# Nanobody variants against a DUF2004 domain-containing protein

Target, a DUF2004 domain-containing protein: MSDHADEVTRREHAARQAIKNGFDMEDEESGVAMFVAFHLEELAPDYWQARTGTPRPDPSAVLDVLELHGHWGEDDEMEYFDFTLPGGVTDYVISVHFDAKGKVAEISMES

Starting nanobody, numbered sequentially along the chain: EVQLVESGGGVVQPGRSLRLSCAASGFPLSLSSMHWVRQAPGKGLEWIGNIIFRSITNYNPSLKSLVTISRDDSTNTLYLQMNSLRAEDTAIYYCAREVHRPGSGPSKGRIEYWGKGTLVTVSS

Binding changes reflected a model's assessment of each variant's interface, so structures and outcomes alike were computed, not measured.

## Trial 1: p.Ser32Arg

Ser32, in the binder's CDR1 loop, hydrogen-bonded to target Asp91 and Tyr92. The predicted binding outlook for p.Ser32Arg was negative. Arg32 formed a salt bridge with Asp91 while binder Arg97 lost its own, suggesting that the new charge merely displaced an existing partner. The starting design remained the parent.

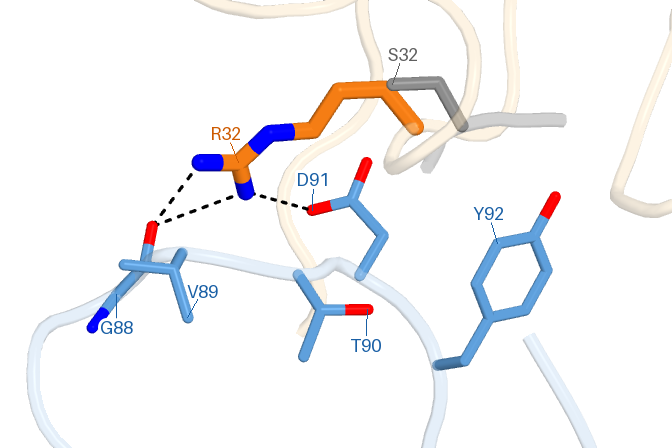
p.Ser32Arg near target Gly88 to Tyr92, with the old side chain gray, the new one orange and target residues blue. The close-ups each come from a single predicted structure, whose polar contacts are dashed; the discussion ignores those that don't recur across predictions.

## Trial 2: p.Ser107Arg

CDR3 Ser107 had no steady target contact. For binding, p.Ser107Arg was predicted to be detrimental. Arg107 only grazed target Glu110 and Ser111, probably too little to offset hydrogen bonds lost from binder Ser32 and His100 to target Tyr92 and Asp82, respectively.

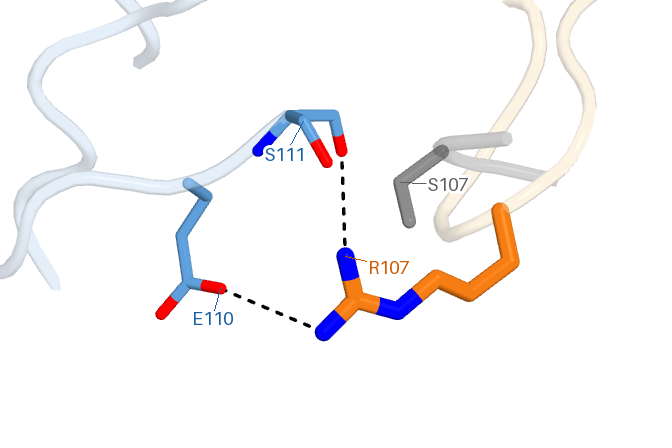
p.Ser107Arg near target Glu110 and Ser111, with the parent overlaid on the new pose.

## Trial 3: p.Ile52Asn

CDR2 Ile52 lightly touched target Tyr92. In the model, p.Ile52Asn greatly destabilized the complex. The variant could not be placed reliably. So faint a contact hardly explained the loss, though isoleucine may have supported the loop's shape.

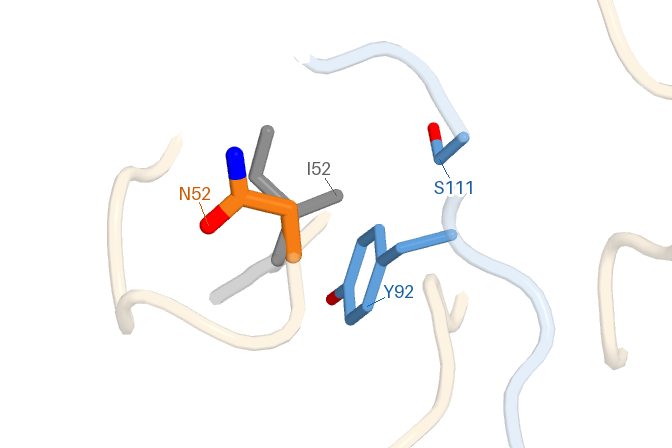
p.Ile52Asn, overlaid on the parent's pose, near target Tyr92 and Ser111.

## Trial 4: p.Leu31Phe

CDR1 Leu31 lay against target Phe38, Glu42 and Thr90 and shared a backbone hydrogen bond with Asp91. Under p.Leu31Phe, predicted affinity went up, and the variant became the parent. Phe31 kept those contacts and also reached target His39 and Leu43. The larger ring probably filled the space beside the helix better, outweighing a hydrogen bond lost between binder Ser30 and target Glu42.

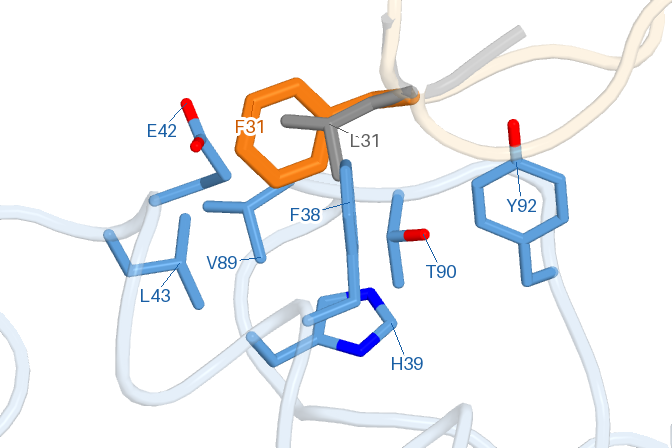
p.Leu31Phe among target Phe38, His39, Glu42, Leu43 and Thr90.

## Trial 5: p.His100Asn

CDR3 His100 contacted target Val93 and hydrogen-bonded to His69 and Ser111. The p.His100Asn form was predicted to perform on a par with the parent and was not kept. Asn100 reproduced those contacts, so the ring appeared dispensable.

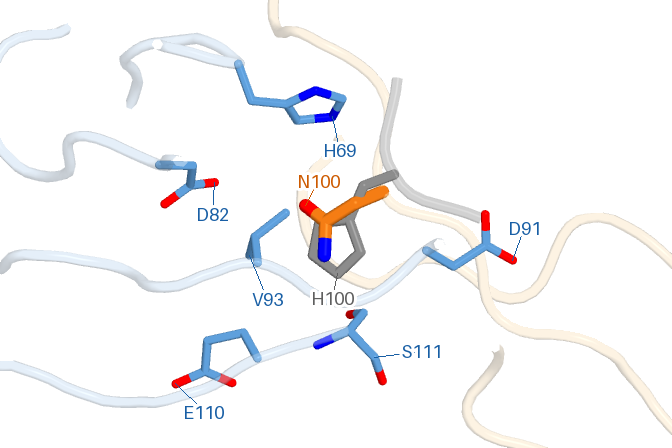
p.His100Asn near target His69, Val93 and Ser111.

## Trial 6: p.Phe31Val/p.Ser32Ile

Binder Phe31 sat against the target helix around Phe38, and binder Ser32 bonded to target Asp91 and Tyr92. The pair's predicted binding outlook was strongly negative. No reliable pose emerged. Valine's shorter reach or the missing serine hydroxyl could have been responsible.

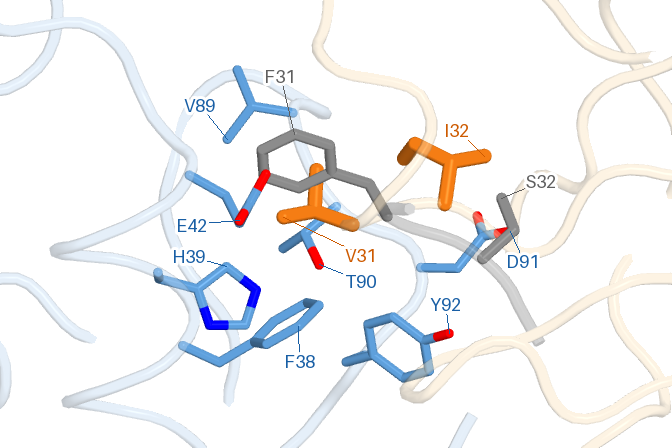
p.Phe31Val/p.Ser32Ile near target Phe38, His39, Asp91 and Tyr92.

## Trial 7: p.Ser30Thr/p.Ser32Asp/p.Pro102Leu

Binder Ser30 contacted target Phe38 and Tyr92, Ser32 bonded to target Asp91, and CDR3 Pro102 rested on target His69. For binding, the combination was predicted to be highly detrimental. Its placement was uncertain. Repulsion between the new aspartate and Asp91 was a plausible cause, but was not tested alone.

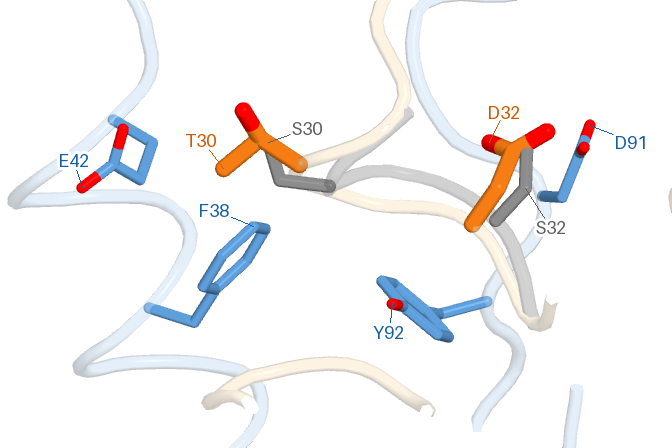
p.Ser30Thr/p.Ser32Asp, overlaid on the parent's pose, near target Phe38, Glu42, Asp91 and Tyr92.

## Trial 8: p.Phe31Leu/p.Ser32Thr/p.Pro102Arg

Binder Phe31, Ser32 and Pro102 met the target's helix, Asp91 and His69, respectively. Together the changes severely destabilized the modelled complex, leaving no dependable pose. Leucine had already ranked below phenylalanine at position 31 and probably contributed, while the other two effects could not be separated.

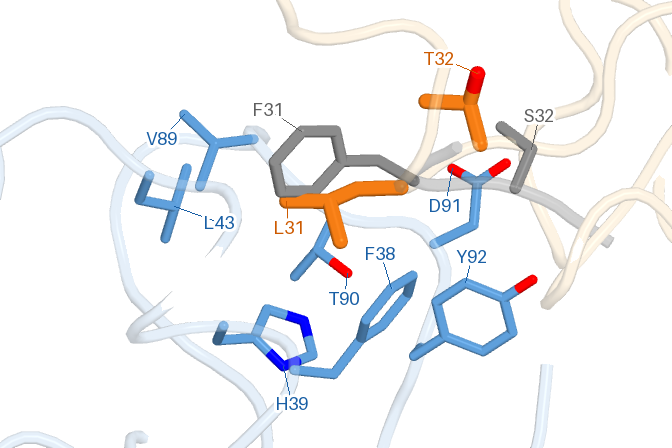
p.Phe31Leu/p.Ser32Thr near target Phe38, His39, Leu43 and Asp91.

## Trial 9: p.Lys108Arg

CDR3 Lys108 lacked a consistent target partner. Under p.Lys108Arg, predicted affinity held steady, and the parent stayed. Arg108 gained a salt bridge with target Glu110, perhaps offset by the cost of stripping water from both charges.

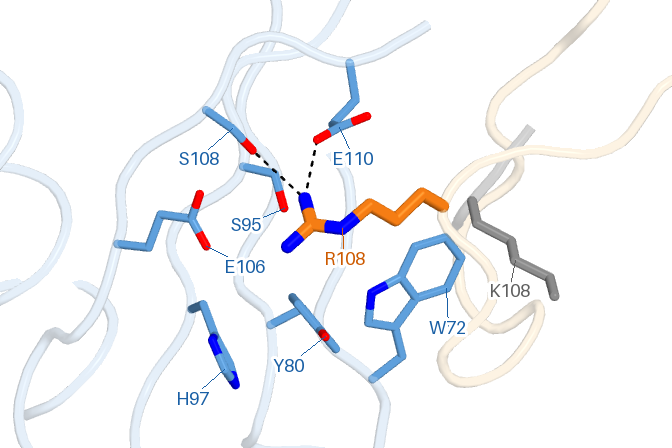
p.Lys108Arg near target Trp72, Tyr80 and Glu110.

## Trial 10: p.Arg101Asn/p.Ser107Thr

In CDR3, Arg101 brushed target His69, and Ser107 brushed target Trp72 and Asp82. This form was predicted to match the parent and was set aside. Asn101 made no lasting contact and Thr107 only skimmed Trp72, suggesting that both side chains were peripheral.

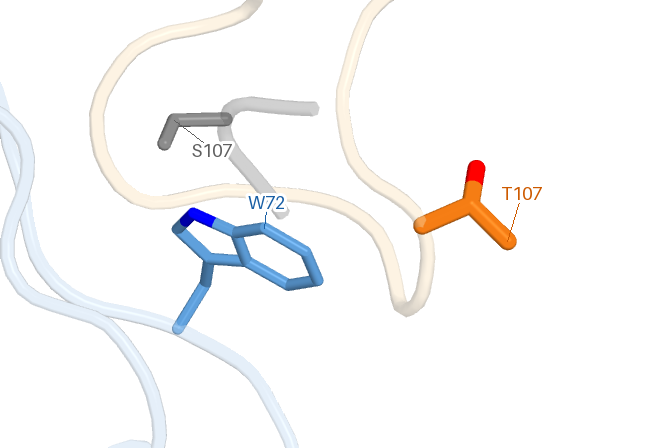
p.Ser107Thr near target Trp72, with the parent overlaid on the new pose.

## Trial 11: p.Ser33Tyr

CDR1 Ser33 just reached target Tyr92 and Ser111. The computed binding outlook for p.Ser33Tyr was strongly negative. Tyr33 pressed against target Tyr92, Glu110 and Ser111, but binder Ser30, Ser32 and Ile52 all lost packing. The bulky ring may have pushed its neighbours out of position.

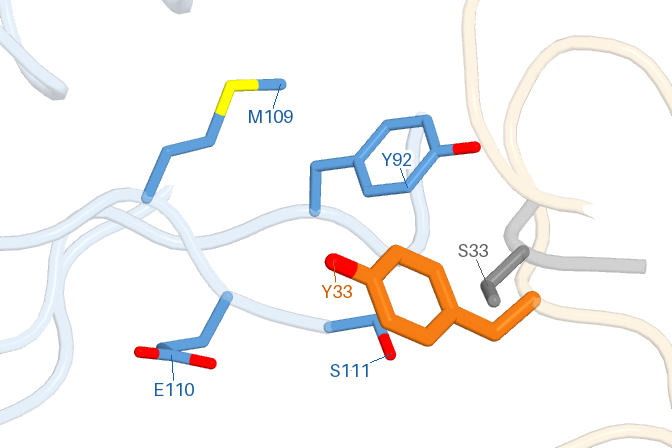
p.Ser33Tyr near target Tyr92, Glu110 and Ser111.

## Trial 12: p.Ser32Lys/p.Phe53Asn/p.Arg101Gln

Binder Ser32 bonded to target Asp91, and Arg101 grazed target His69. CDR2 Phe53 nestled among target Met34, Phe35, Phe38, Tyr92 and Met109. For binding, the three changes were predicted to be very detrimental. The model found no convincing placement. A polar amide in that hydrophobic patch, or a long lysine at position 32, could have explained this.

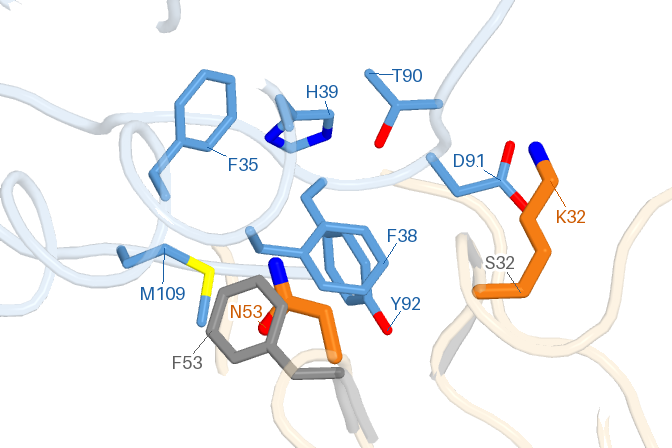
p.Ser32Lys/p.Phe53Asn, overlaid on the parent's pose, near target Phe35, Phe38, Asp91 and Met109.

## Trial 13: p.Ser107Ala

Binder Ser107 lay at the edge of target Trp72 and Asp82. p.Ser107Ala left the complex's predicted stability about unchanged and was not kept. Alanine retained both faint contacts. With threonine also tolerated and arginine unfavorable, the position seemed to suit small, uncharged residues.

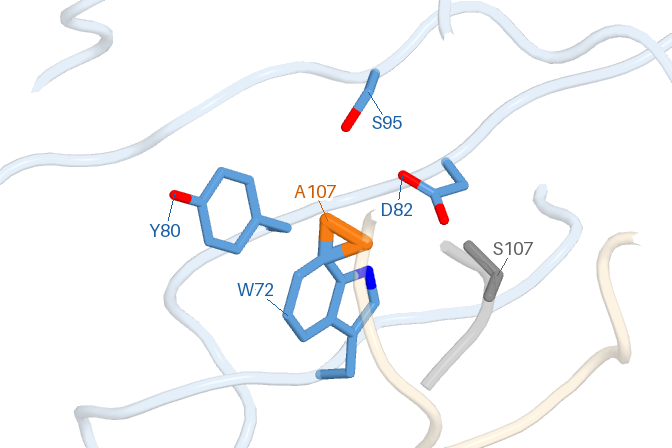
p.Ser107Ala near target Trp72 and Asp82, with the parent overlaid on the new pose.

## Trial 14: p.Phe53Ile

Binder Phe53 occupied the hydrophobic patch around target Phe35 and Phe38. Under p.Phe53Ile, predicted affinity went down. Ile53 kept the other contacts but missed Phe35, and binder Arg54 lost its salt bridge with target Glu41. The patch apparently called for the ring's reach as well as its hydrophobicity.

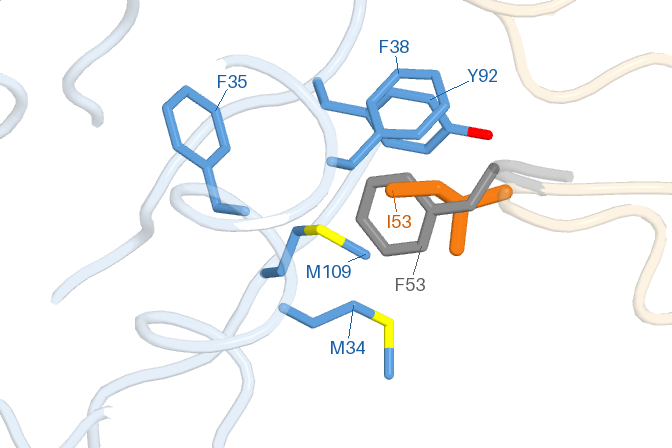
p.Phe53Ile among target Met34, Phe35, Phe38, Tyr92 and Met109.

## Trial 15: p.Ile56Val/p.Arg97Trp

CDR2 Ile56 grazed target Met34, and CDR3 Arg97 formed a salt bridge with target Asp91. This form was predicted to perform far worse than the parent. Its pose was unresolved. Replacing the paired charge with a bulky ring seemed the likelier cause, though neither change was isolated.

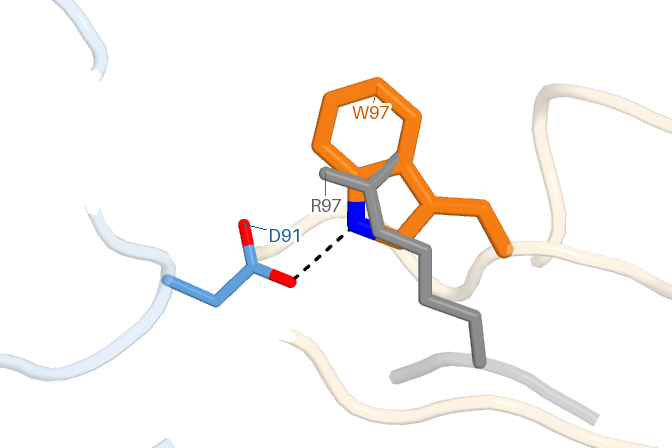
p.Arg97Trp near target Asp91.

## Trial 16: p.Glu98Tyr/p.Pro106Ser

In CDR3, Glu98 rested against target Ser111, and Pro106 skimmed target Trp72. The predicted binding outlook was positive, and the variant became the parent. Tyr98 kept the Ser111 contact, now joined by binder Ser33, while Ser106 brushed target Trp72 and Gly73. Removing a negative charge near an acidic surface, or freeing the loop from proline, may have helped; the contacts did not settle which.

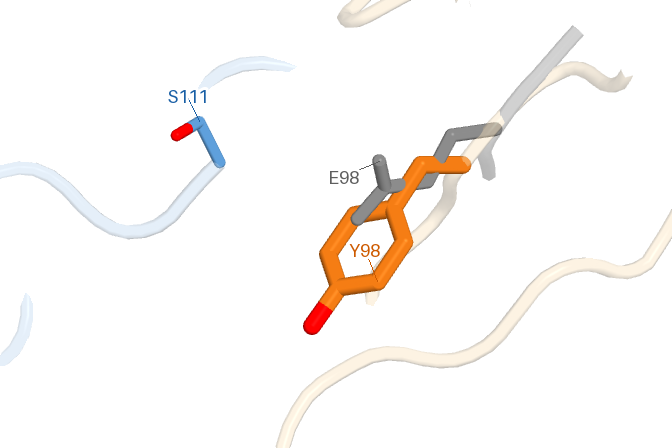
p.Glu98Tyr near target Ser111.

## Trial 17: p.His100Asn/p.Arg101Pro/p.Lys108Arg

In this parent, binder His100 contacted target His69, Val93 and Glu110, Arg101 grazed target His69, and Lys108 lay on target Trp72. For binding, the combination was predicted to be beneficial, and all three changes were carried forward. Asn100 kept His69 and Val93, Pro101 still grazed His69, and Arg108 held Trp72 while forming a salt bridge with Glu110. The changes at 100 and 108 had each been neutral in an earlier parent, so loop stiffening by proline was one possibility and a joint effect another.

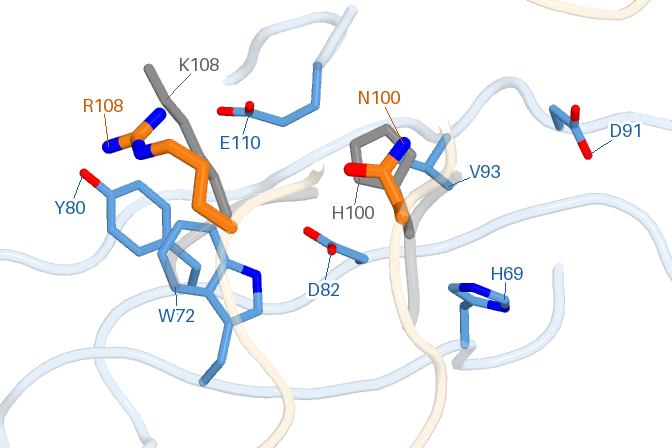
p.His100Asn/p.Lys108Arg near target His69, Trp72, Val93 and Glu110.

## Trial 18: p.Ile56Thr/p.Ser106Gly/p.Arg108Asp

Binder Ile56 contacted target Met34, Ser106 shared a backbone hydrogen bond with target His71, and Arg108 engaged target Trp72 and Glu110. The changes destabilized the modelled complex. Thr56 and Asp108 made no steady contact, and Gly106 only brushed Trp72. Lost packing, a looser loop and charge reversal near Glu110 could each have contributed.

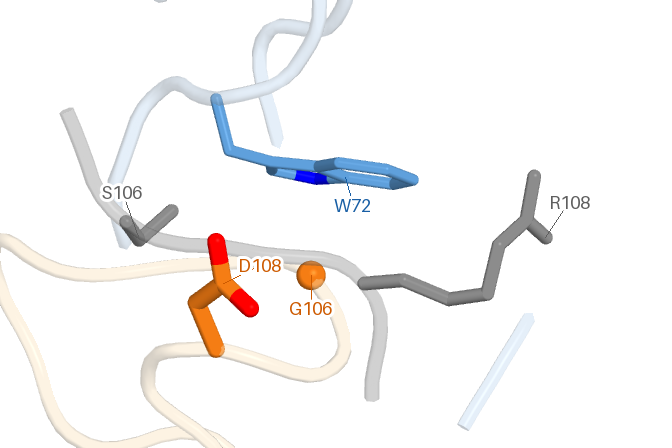
p.Ser106Gly/p.Arg108Asp near target Trp72, with the parent overlaid on the new pose.

## Trial 19: p.Ser104Tyr/p.Gly105Ser

CDR3 Ser104 leaned on target His71, and neighbouring Gly105 made backbone hydrogen bonds to target His71 and Glu77. Under these changes, predicted affinity fell. Tyr104 added contact with target Leu68, but Ser105 lost both bonds. Glycine may have allowed a backbone shape that serine disfavored, although the tyrosine could also have shifted the loop.

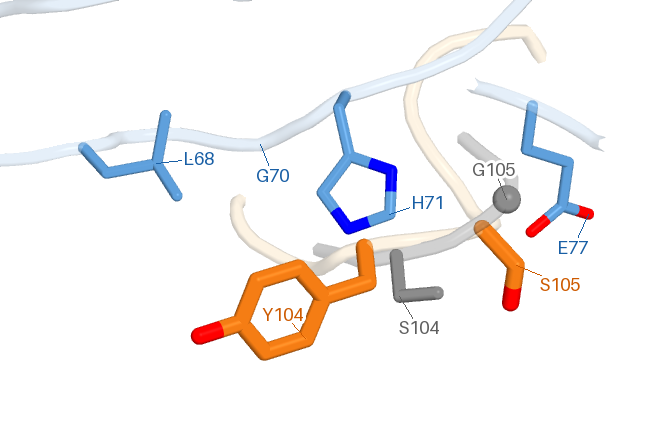
p.Ser104Tyr/p.Gly105Ser near target Leu68, His71 and Glu77.

## The best design

The trial 17 variant ranked highest, with a confidently modelled interface and far better predicted binding than the start. It carried p.Leu31Phe/p.Glu98Tyr/p.His100Asn/p.Arg101Pro/p.Pro106Ser/p.Lys108Arg.

Final sequence: EVQLVESGGGVVQPGRSLRLSCAASGFPLSFSSMHWVRQAPGKGLEWIGNIIFRSITNYNPSLKSLVTISRDDSTNTLYLQMNSLRAEDTAIYYCARYVNPPGSGSSRGRIEYWGKGTLVTVSS

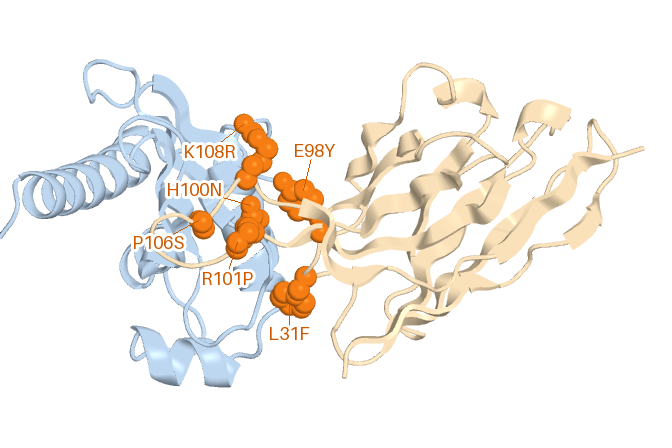
The final complex, with the target pale blue, the binder pale orange and side chains differing from the start as orange spheres.

## What this target wanted from a binder

The predictions favored aromatic rings at binder positions 31 and 53, against the helical surface around target Phe38; leucine and isoleucine, respectively, did less well. Nearby, they favored hydrophobic Ile52 and small Ser33. Target Asp91 was best met by the binder's Ser32 hydroxyl and Arg97 charge. Every variant replacing either fared worse, although only p.Ser32Arg was tested alone.

In CDR3, the favored design used the backbone of Asn100, Gly103, Gly105 and Ser106 to hydrogen-bond along the target strand at His69 and His71. It also had uncharged Tyr98, rigid Pro101, and Arg108 against target Trp72 and Glu110, all of which gained only in combinations.

The predictions argued against bulk at binder positions 32, 33 and 107 and a polar residue at 52. More tentatively, they disfavored polarity at 53, acidic residues facing target Asp91 or Glu110, and replacing binder Gly105. Added contacts were no assurance of better predicted binding, especially when they displaced existing ones.